# Designing a minibinder against a copper-binding protein

The target, a copper-binding protein from Pseudomonadota, presents a site where nonpolar side chains lie among charged residues and exposed backbone groups. The chemical problem is to cover this mixed surface while compensating the polar groups that lose their water. All structures and outcomes here are computed predictions, and none has been checked by experiment.

Target sequence: MKTHFAIAAVATLALSGLAYAKGDLTLKPTELEELTVGLGDSGFGVSQQKYELETGKSYTLTIKSTGKKECAWQSPGLFQNIFLRKVEAGGMEIKAVHLTELEFEEEGEAEMFFVPIKPGNYAWYCKGMEERGMKGEFIVK

Starting binder, a helical protein of 72 residues: GEEEEEREEYAALVAEKFIRLYRENPGNEAVVIRPFLIQVSDEPDVLPLIIEYLRSKGYYEVVRKVEEELAQ

Modelled complex:
């Protein structure tokens, strides 16, 4: 008798979770607006400063560098609090559990496929160029 | 073989990241399980190794929840 009621409760939780999970399991991520760094005559301009993300939702972000400034692109808080599915760059799929840096020494691009997990505000920046304005943030809700 | 060992090592690293995020988000464990499944969805030969690793470390309740999600 108790077992049958427990099964019903589990089924109810599973249905609620299933409805939510179907959106998360589509494997068709939301494309974020492209981030370009190295803009402007000075090379310190960026195309985007803020991204608003939802926990559990699958995203792609393409990061491009013009090459006017080297950009060691980092977002330690974001990297710590996402599932990274892959990075695509130069015709490669890079499978990595954790990312620490995408370094753009020249003109180039990389696309991150990821799912944010923990709410918070996480800075991104080109390391050492923050005071020049090569920075922004991810707002994860 | 060498390829199997490399897959097992990779699976262990993925499993450990999953468990860290799971533990760091108490009360929101369902929010962690589903994105984890998205991450591993196109690596069908790695997922069983992840589950085996989690069992070997004693995470039986976590494995049960993961398997319930997979059965749906």
């Amino acid at each position: 008798m108790k077992t049958h009621f427990a099964i019903a409760a589990v089924a109810t939780l599973a249905l609620s979770g299933l409805a939510y999970a179907k959106g998360d399991l589509t494997l068709k991520p939301t494309e974020l607006e492209e981030l370009t760094v190295g803009l402007g005559d000075s090379g310190f301009g960026v195309s985007q400063q803020k991204y608003e993300l939802e926990t559990g939702k699958s995203y792609t972000l393409t990061i491009k560098s013009t090459g006017k400034k080297e950009c060691a692109w980092q977002s330690p808080g974001l990297f710590q609090n996402i599932f990274l599915r892959k990075v695509e760059a130069g015709g490669m799929e890079i499978k990595a559990v954790h990312l620490t840096e995408l370094e753009f020494e020249e003109e180039g691009e990389a696309e991150m496929f990821f799912v944010p997990i923990k709410p918070g505000n996480y800075a991104w920046y080109c390391k050492g160029m923050e005071e020049r304005g090569m920075k922004g943030e991810f707002i994860v809700k | 073989g060498e390829e199997e060992e490399e897959r097992e090592e990779y699976a262990a690293l993925v499993a450990e990241k999953f468990i860290r995020l799971y533990r760091e988000n108490p009360g929101n464990e369902a929010v962690v399980i589903r994105p984890f499944l998205i991450q591993v969805s196109d690596e069908p030969d790695v997922l069983p190794l992840i589950i085996e690793y989690l069992r070997s470390k004693g995470y039986y309740e976590v494995v049960r929840k993961v398997e319930e999600e997979l059965a749906q």

The binder meets the target with helix 1, helix 2 and the loop after helix 2. Each step edits the best design so far, called the parent, and only an improvement replaces it.

## Helix 1 and the target surface around Gln80

Step 1 is Arg20Glu + Glu24Asp, and if tested it should come out far behind the parent. Binder Arg20 lies against target Gln80 and hydrogen-bonds to its backbone, while binder Glu24 only grazes target Asn81. The variant cannot be placed reliably on the target. Glutamate cannot donate hydrogen bonds as arginine does, a plausible cause, although the paired edits cannot be separated.

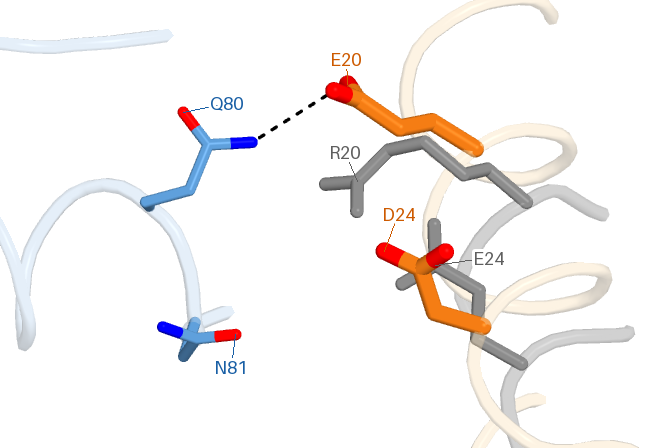
Arg20Glu + Glu24Asp near target Gln80 and Asn81, with old side chains in gray, new ones in orange and target residues in blue. These views use one predicted model apiece and draw its polar contacts as dashes; the text goes by what most predictions agree on, which may be fewer bonds.

In step 2, Glu24Lys + Glu43Ile makes the predicted interaction much weaker than the parent's. No dependable bound arrangement emerges. Isoleucine cannot keep the salt bridge from binder Glu43 to target Lys95, and Lys24 reverses a binder charge beside target Asn81. Either could be costly.

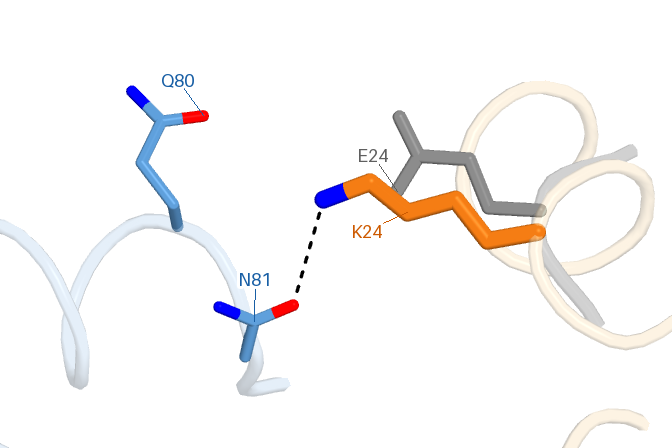
Glu24Lys beside target Gln80 and Asn81.

For step 3, Lys17Phe + Gln72Met, predicted affinity is compromised. Binder Lys17 hydrogen-bonds to the backbone of target Ile82 and Val97 and rests against Val97, whereas binder Gln72 has no lasting contact. The variant's placement is uncertain, but a phenyl ring cannot supply those bonds, making position 17 the likelier cause.

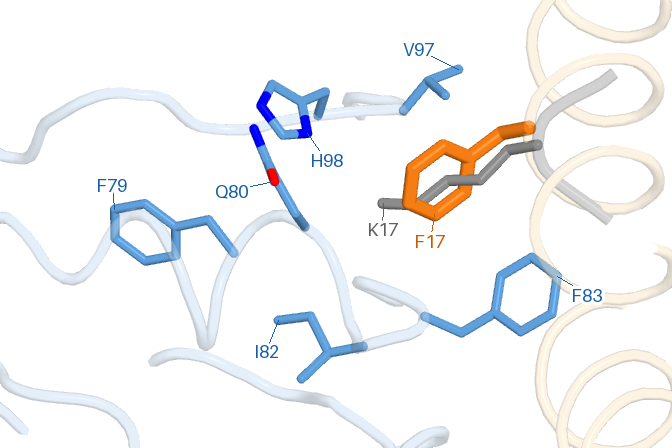
Lys17Phe among target Phe79, Gln80, Ile82, Phe83, Val97 and His98.

Step 4, Arg20Leu + Asn25Glu, probably impairs recognition of the target, according to the model. Leucine has no side-chain donor for the backbone of target Gln80, and the second edit adds a charge where binder Asn25 brushed target Ile117 and Lys118. Without a trustworthy bound structure, blaming the lost hydrogen bond remains an inference.

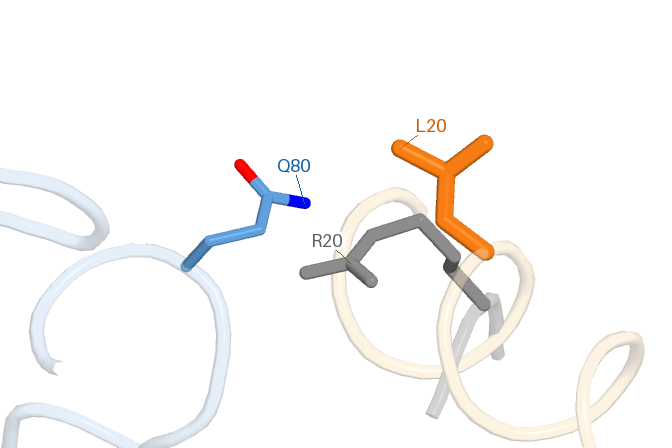
Arg20Leu next to target Gln80.

The Phe18Lys + Leu37Asp variant of step 5 is expected to bind far more weakly than the parent. Binder Phe18 rests on target Phe83, and binder Leu37 lightly touches target Leu25. The variant finds no convincing position, perhaps because charged groups would have to shed water to approach these nonpolar partners.

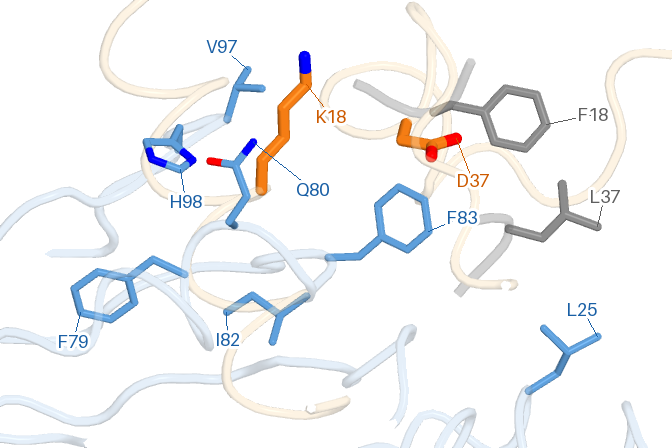
Phe18Lys + Leu37Asp laid onto the parent's pose, with target Leu25, Phe79, Gln80, Ile82, Phe83, Val97 and His98.

## The nonpolar patch and its rim

If Ile38Val + Glu43Asp, step 6, is tested, it should finish about level with the parent. Both side chains shorten but keep their character. Binder Val38 still sits against target Leu25, while binder Asp43 has only faint contact with target Lys95. The salt bridge made by Glu43 therefore looks dispensable here.

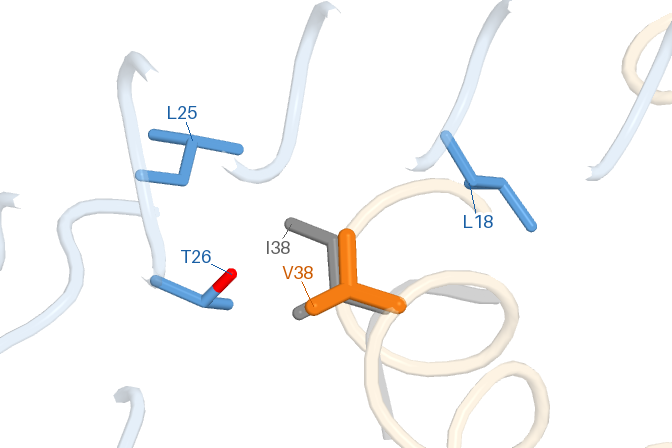
Ile38Val with target Leu18, Leu25 and Thr26, the old binder laid onto the new pose.

Relative to the parent, Val14Leu + Phe18Leu in step 7 strengthens the modelled interaction. Binder Leu14 packs against target Val97, which valine scarcely reached, while binder Leu18 gives up most of the contact with target Phe83. The binder shifts, bringing its Lys17 against Phe83 and its Asp42 into a salt bridge with target Lys95, though also near the like charge of target Glu93. Redistributing bulk along the helix may let it seat better. Both edits carry forward.

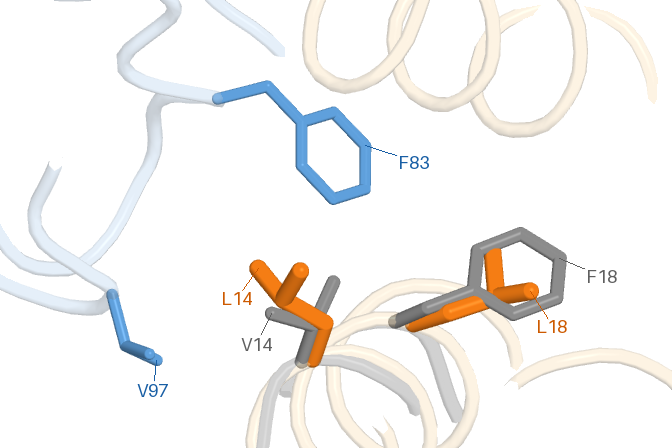
Val14Leu + Phe18Leu with target Phe83 and Val97, the old binder laid onto the new pose.

Step 8, Arg34His + Asp42Trp, lowers the predicted affinity. Binder His34 loses arginine's hydrogen bond to the backbone of target Asp24. Binder Trp42 leans on target Arg85, removing the repulsion with target Glu93 but also the bridge to Lys95. As the pose moves, binder Pro35 and Gln39 lose their packing against target Phe83 and Leu84, respectively. Apparently neither the ring nor a new hydrogen bond from binder Arg20 to target Gln80 repays these losses.

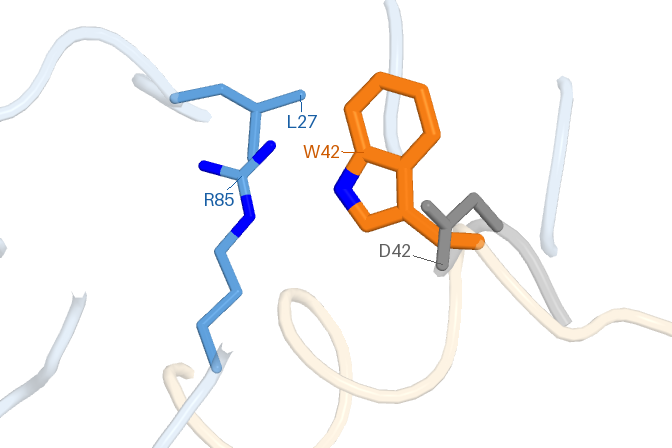
Asp42Trp with target Leu27 and Arg85, the old binder laid onto the new pose.

Per the model, Leu47Met + Glu67Leu in step 9 probably harms recognition. Binder Met47, in helix 3, just brushes target Tyr20, and position 67, in helix 4, has no steady contact before or after. The contacts do not explain this result.

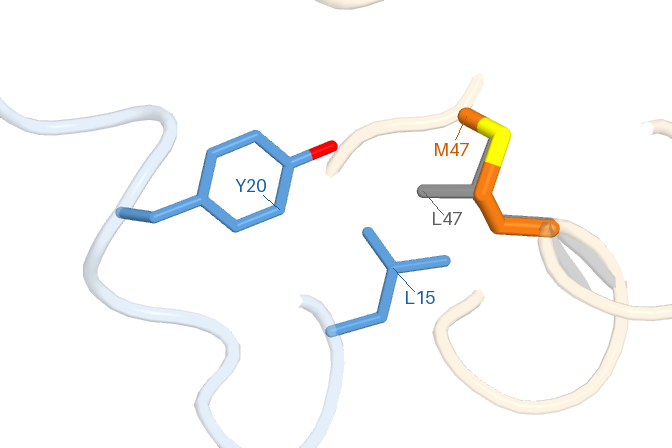
Leu47Met with target Leu15 and Tyr20, the old binder laid onto the new pose.

Step 10 gives the Asn25Tyr + Glu69Gln variant, computed to be a weaker binder than the parent. Where asparagine hardly touched, binder Tyr25 lies against target Ile117, Lys118 and Pro119 and hydrogen-bonds to the Ile117 backbone. Binder position 69 stays out of contact. These gains leave the decline unexplained, a reminder that a fuller interface need not be a better one.

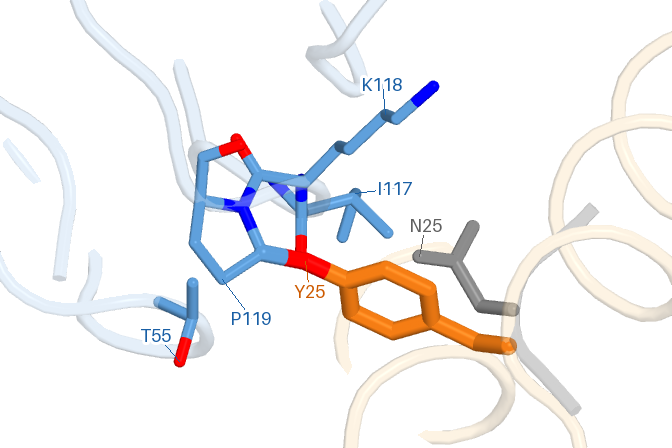
Asn25Tyr beside target Thr55, Ile117, Lys118 and Pro119.

## The target strand at Phe83 and the loop at Val97

Put to the test, step 11, Leu14Phe + Leu18Ile, should trail the parent. Binder Phe14 reaches target Phe83 as well as Val97, and binder Ile18 stays at the margin of Phe83. The binder moves, separating its Gln39 from target Leu84 and its Asp42 from target Lys95 and Glu93. The ring may be too bulky for this seating, or the branched isoleucine may suit the helix less well.

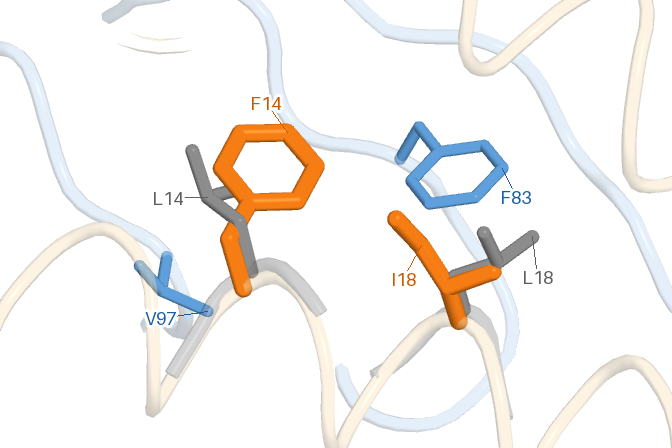
Leu14Phe + Leu18Ile with target Phe83 and Val97, the old binder laid onto the new pose.

In step 12, Lys17Tyr + Ser41Thr leaves the predicted interaction far weaker than the parent's. No reliable pose is found. Binder Ser41 only skimmed target Arg85, so suspicion falls on losing the bonds from binder Lys17 to the backbone of target Ile82 and Val97. Tyrosine can donate a hydrogen bond, but its rigid ring probably cannot follow lysine's flexible path, consistent with the phenylalanine result.

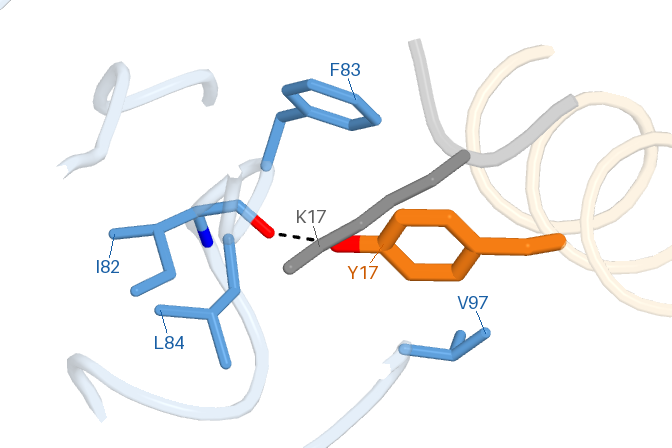
Lys17Tyr among target Ile82, Phe83, Leu84 and Val97.

With Arg20Lys + Ser41Met, step 13, expected affinity is severely compromised. Binder Lys20 keeps the positive charge but loses the hydrogen bond to the backbone of target Gln80, and binder Met41 merely grazes target Leu18 and Lys22. In the shifted pose, binder Gln39 leaves target Phe83 and Leu84, although binder Glu43 gains a salt bridge to target Lys95. Charge alone seems insufficient at position 20, but methionine may share the blame.

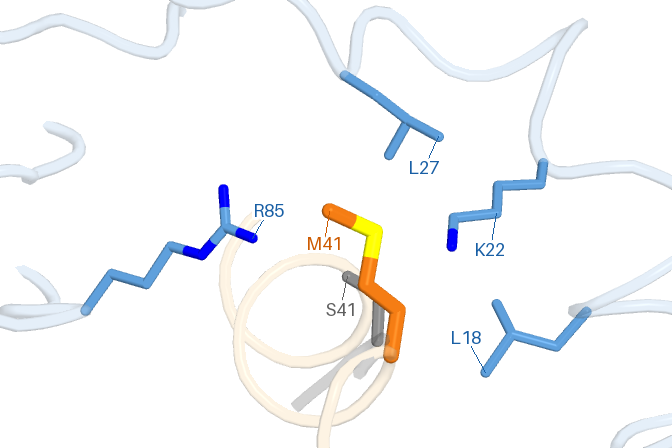
Ser41Met with target Leu18, Lys22, Leu27 and Arg85, the old binder laid onto the new pose.

Step 14, Leu13Gly + Gln39Ala, probably enhances recognition in the model. Binder Gly13 nearly loses touch with target Val97, and binder Ala39 keeps contact with target Phe83 while giving up the packing and backbone hydrogen bond at target Leu84. The binder resettles: its Tyr10 meets target Ala96, its Leu18 packs against Phe83, and its Lys17 adds a bond to the backbone of target Phe79. Meanwhile binder Pro35 draws back from Phe83, and binder Asp42 from target Glu93 and Lys95. Smaller side chains may allow a better overall fit. Both edits pass into the new parent.

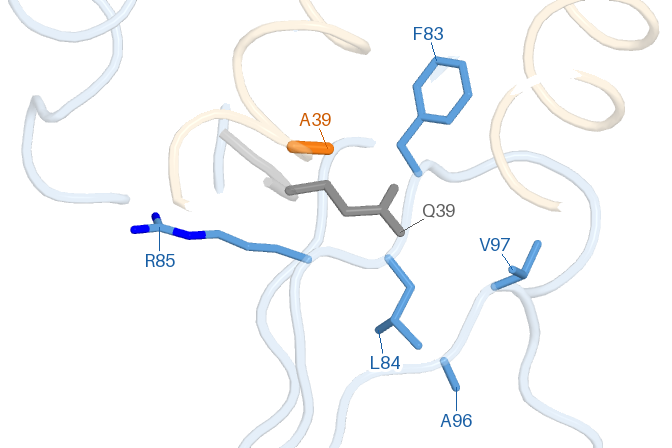
Gln39Ala near target Phe83, Leu84, Arg85, Ala96 and Val97.

The Lys17Arg + Pro35Gly variant of step 15 is predicted to be a far stronger binder than the parent. Binder Arg17 keeps the bonds to the backbone of target Phe79, Ile82 and Val97, and adds bonds to the Gln80 backbone and to His98. Its broad guanidinium group can donate in several directions, which plausibly suits this cluster of acceptors.

Binder Gly35 makes only light contacts where proline lay against target Gly56, Val115 and Ile117. Binder Asn25 now meets target Lys118, binder Ala39 meets target Arg85, and binder Ile38 trades target Leu25 for Val115. Binder Arg20 loses a hydrogen bond to target Gln80 but still holds its backbone. Neither edit is isolated, and both are kept.

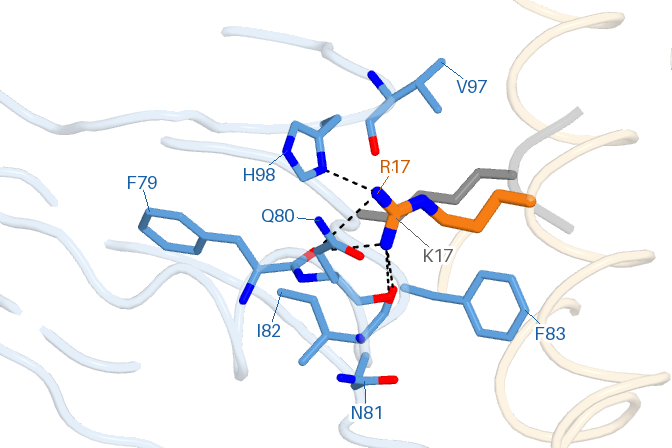
Lys17Arg among target Phe79, Gln80, Asn81, Ile82, Phe83, Val97 and His98.

## Helix 2 and its surroundings

If tested, Ser41Leu + Arg55Lys, step 16, should roughly match the parent. Binder Ser41 barely reached target Leu27, whereas Leu41 settles on target Leu25, as does binder Ile38. Binder position 55 makes no steady contact either way. The extra packing at this edge brings no evident benefit, and the parent stays.

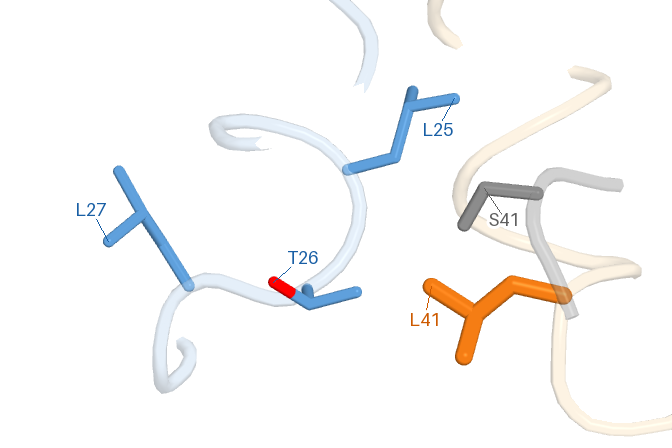
Ser41Leu beside target Leu25, Thr26 and Leu27.

In step 17, Glu5Gln + Phe36Leu makes the modelled interaction neither clearly stronger nor weaker. Binder Leu36 covers target Phe83 as phenylalanine did, binder Val32 gains contact with target Ile117, and binder position 5 remains outside the interface. Position 36 apparently does not need an aromatic ring. The edits are not kept.

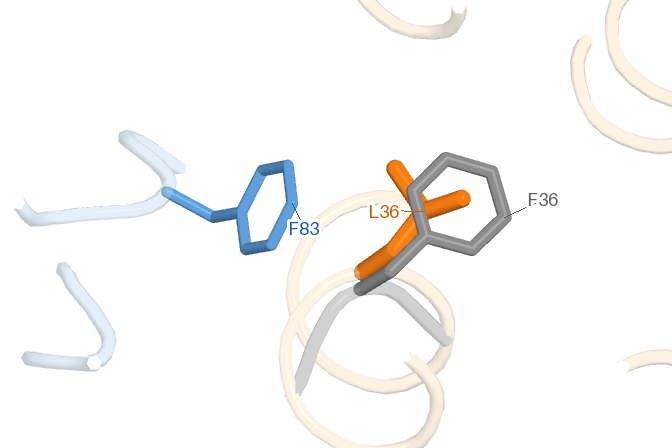
Phe36Leu against target Phe83.

For Arg20Val + Val31Pro, step 18, predicted affinity falls sharply. Binder Val20 no longer reaches target Gln80, and binder Pro31 exchanges packing against target Thr55 for a glancing touch on Ile117. Binder Arg17, though unedited, loses its contact with target Phe83 and its bonds to the Phe79 and Val97 backbone. Arg20 may help hold its neighbour in place, or proline may distort helix 2.

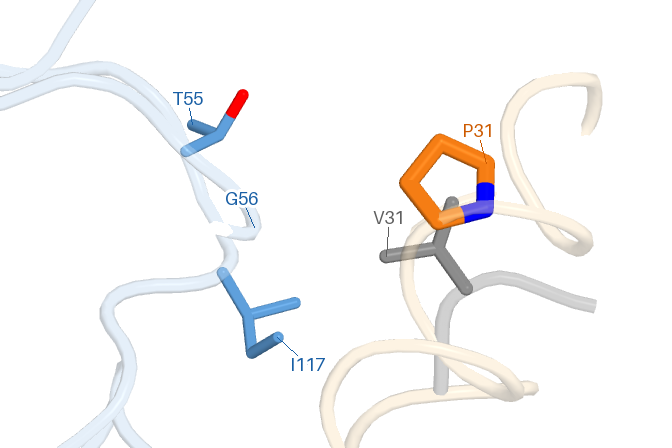
Val31Pro near target Thr55, Gly56 and Ile117.

## The whole interface

The best design comes from step 15 and carries Leu13Gly + Val14Leu + Lys17Arg + Phe18Leu + Pro35Gly + Gln39Ala. Its interface is modelled with confidence, and it is predicted to bind far better than the starting design.

Final sequence: GEEEEEREEYAAGLAERLIRLYRENPGNEAVVIRGFLIAVSDEPDVLPLIIEYLRSKGYYEVVRKVEEELAQ

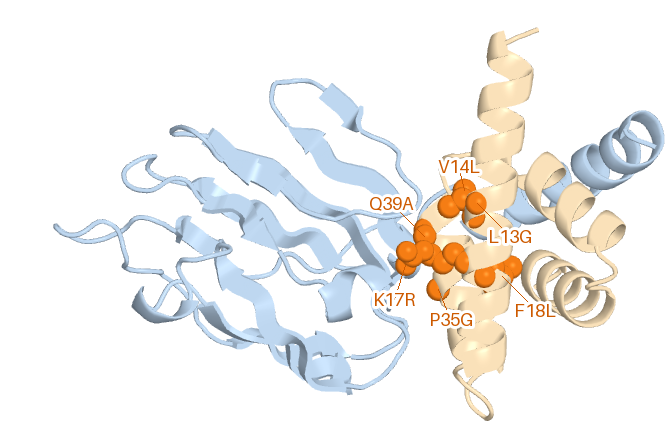
The final complex, with the target in pale blue, the binder in pale orange and side chains that differ from the start as orange spheres.

The predictions favor long hydrogen-bond donors on helix 1: arginine at binder position 17, facing the backbone of target Phe79, Gln80, Ile82 and Val97, and arginine at 20, facing Gln80. Around them, they favor moderate nonpolar bulk. Binder Tyr10 and Leu14 cover target Val97, while binder Leu18, Leu21, Val32 and either phenylalanine or leucine at 36 enclose target Phe83. Small residues at binder positions 13, 35 and 39 accompany the better fits. At the rim, binder Asp42 and Glu43 pair with target Arg85 and Lys95, though these bridges come and go.

Because every edit has a partner, advice on single positions is an inference. With that caution, the predictions argue against aromatic rings at binder position 17, replacing Arg20 even with lysine, placing charges against the nonpolar patch, and adding large rings merely to gain contact.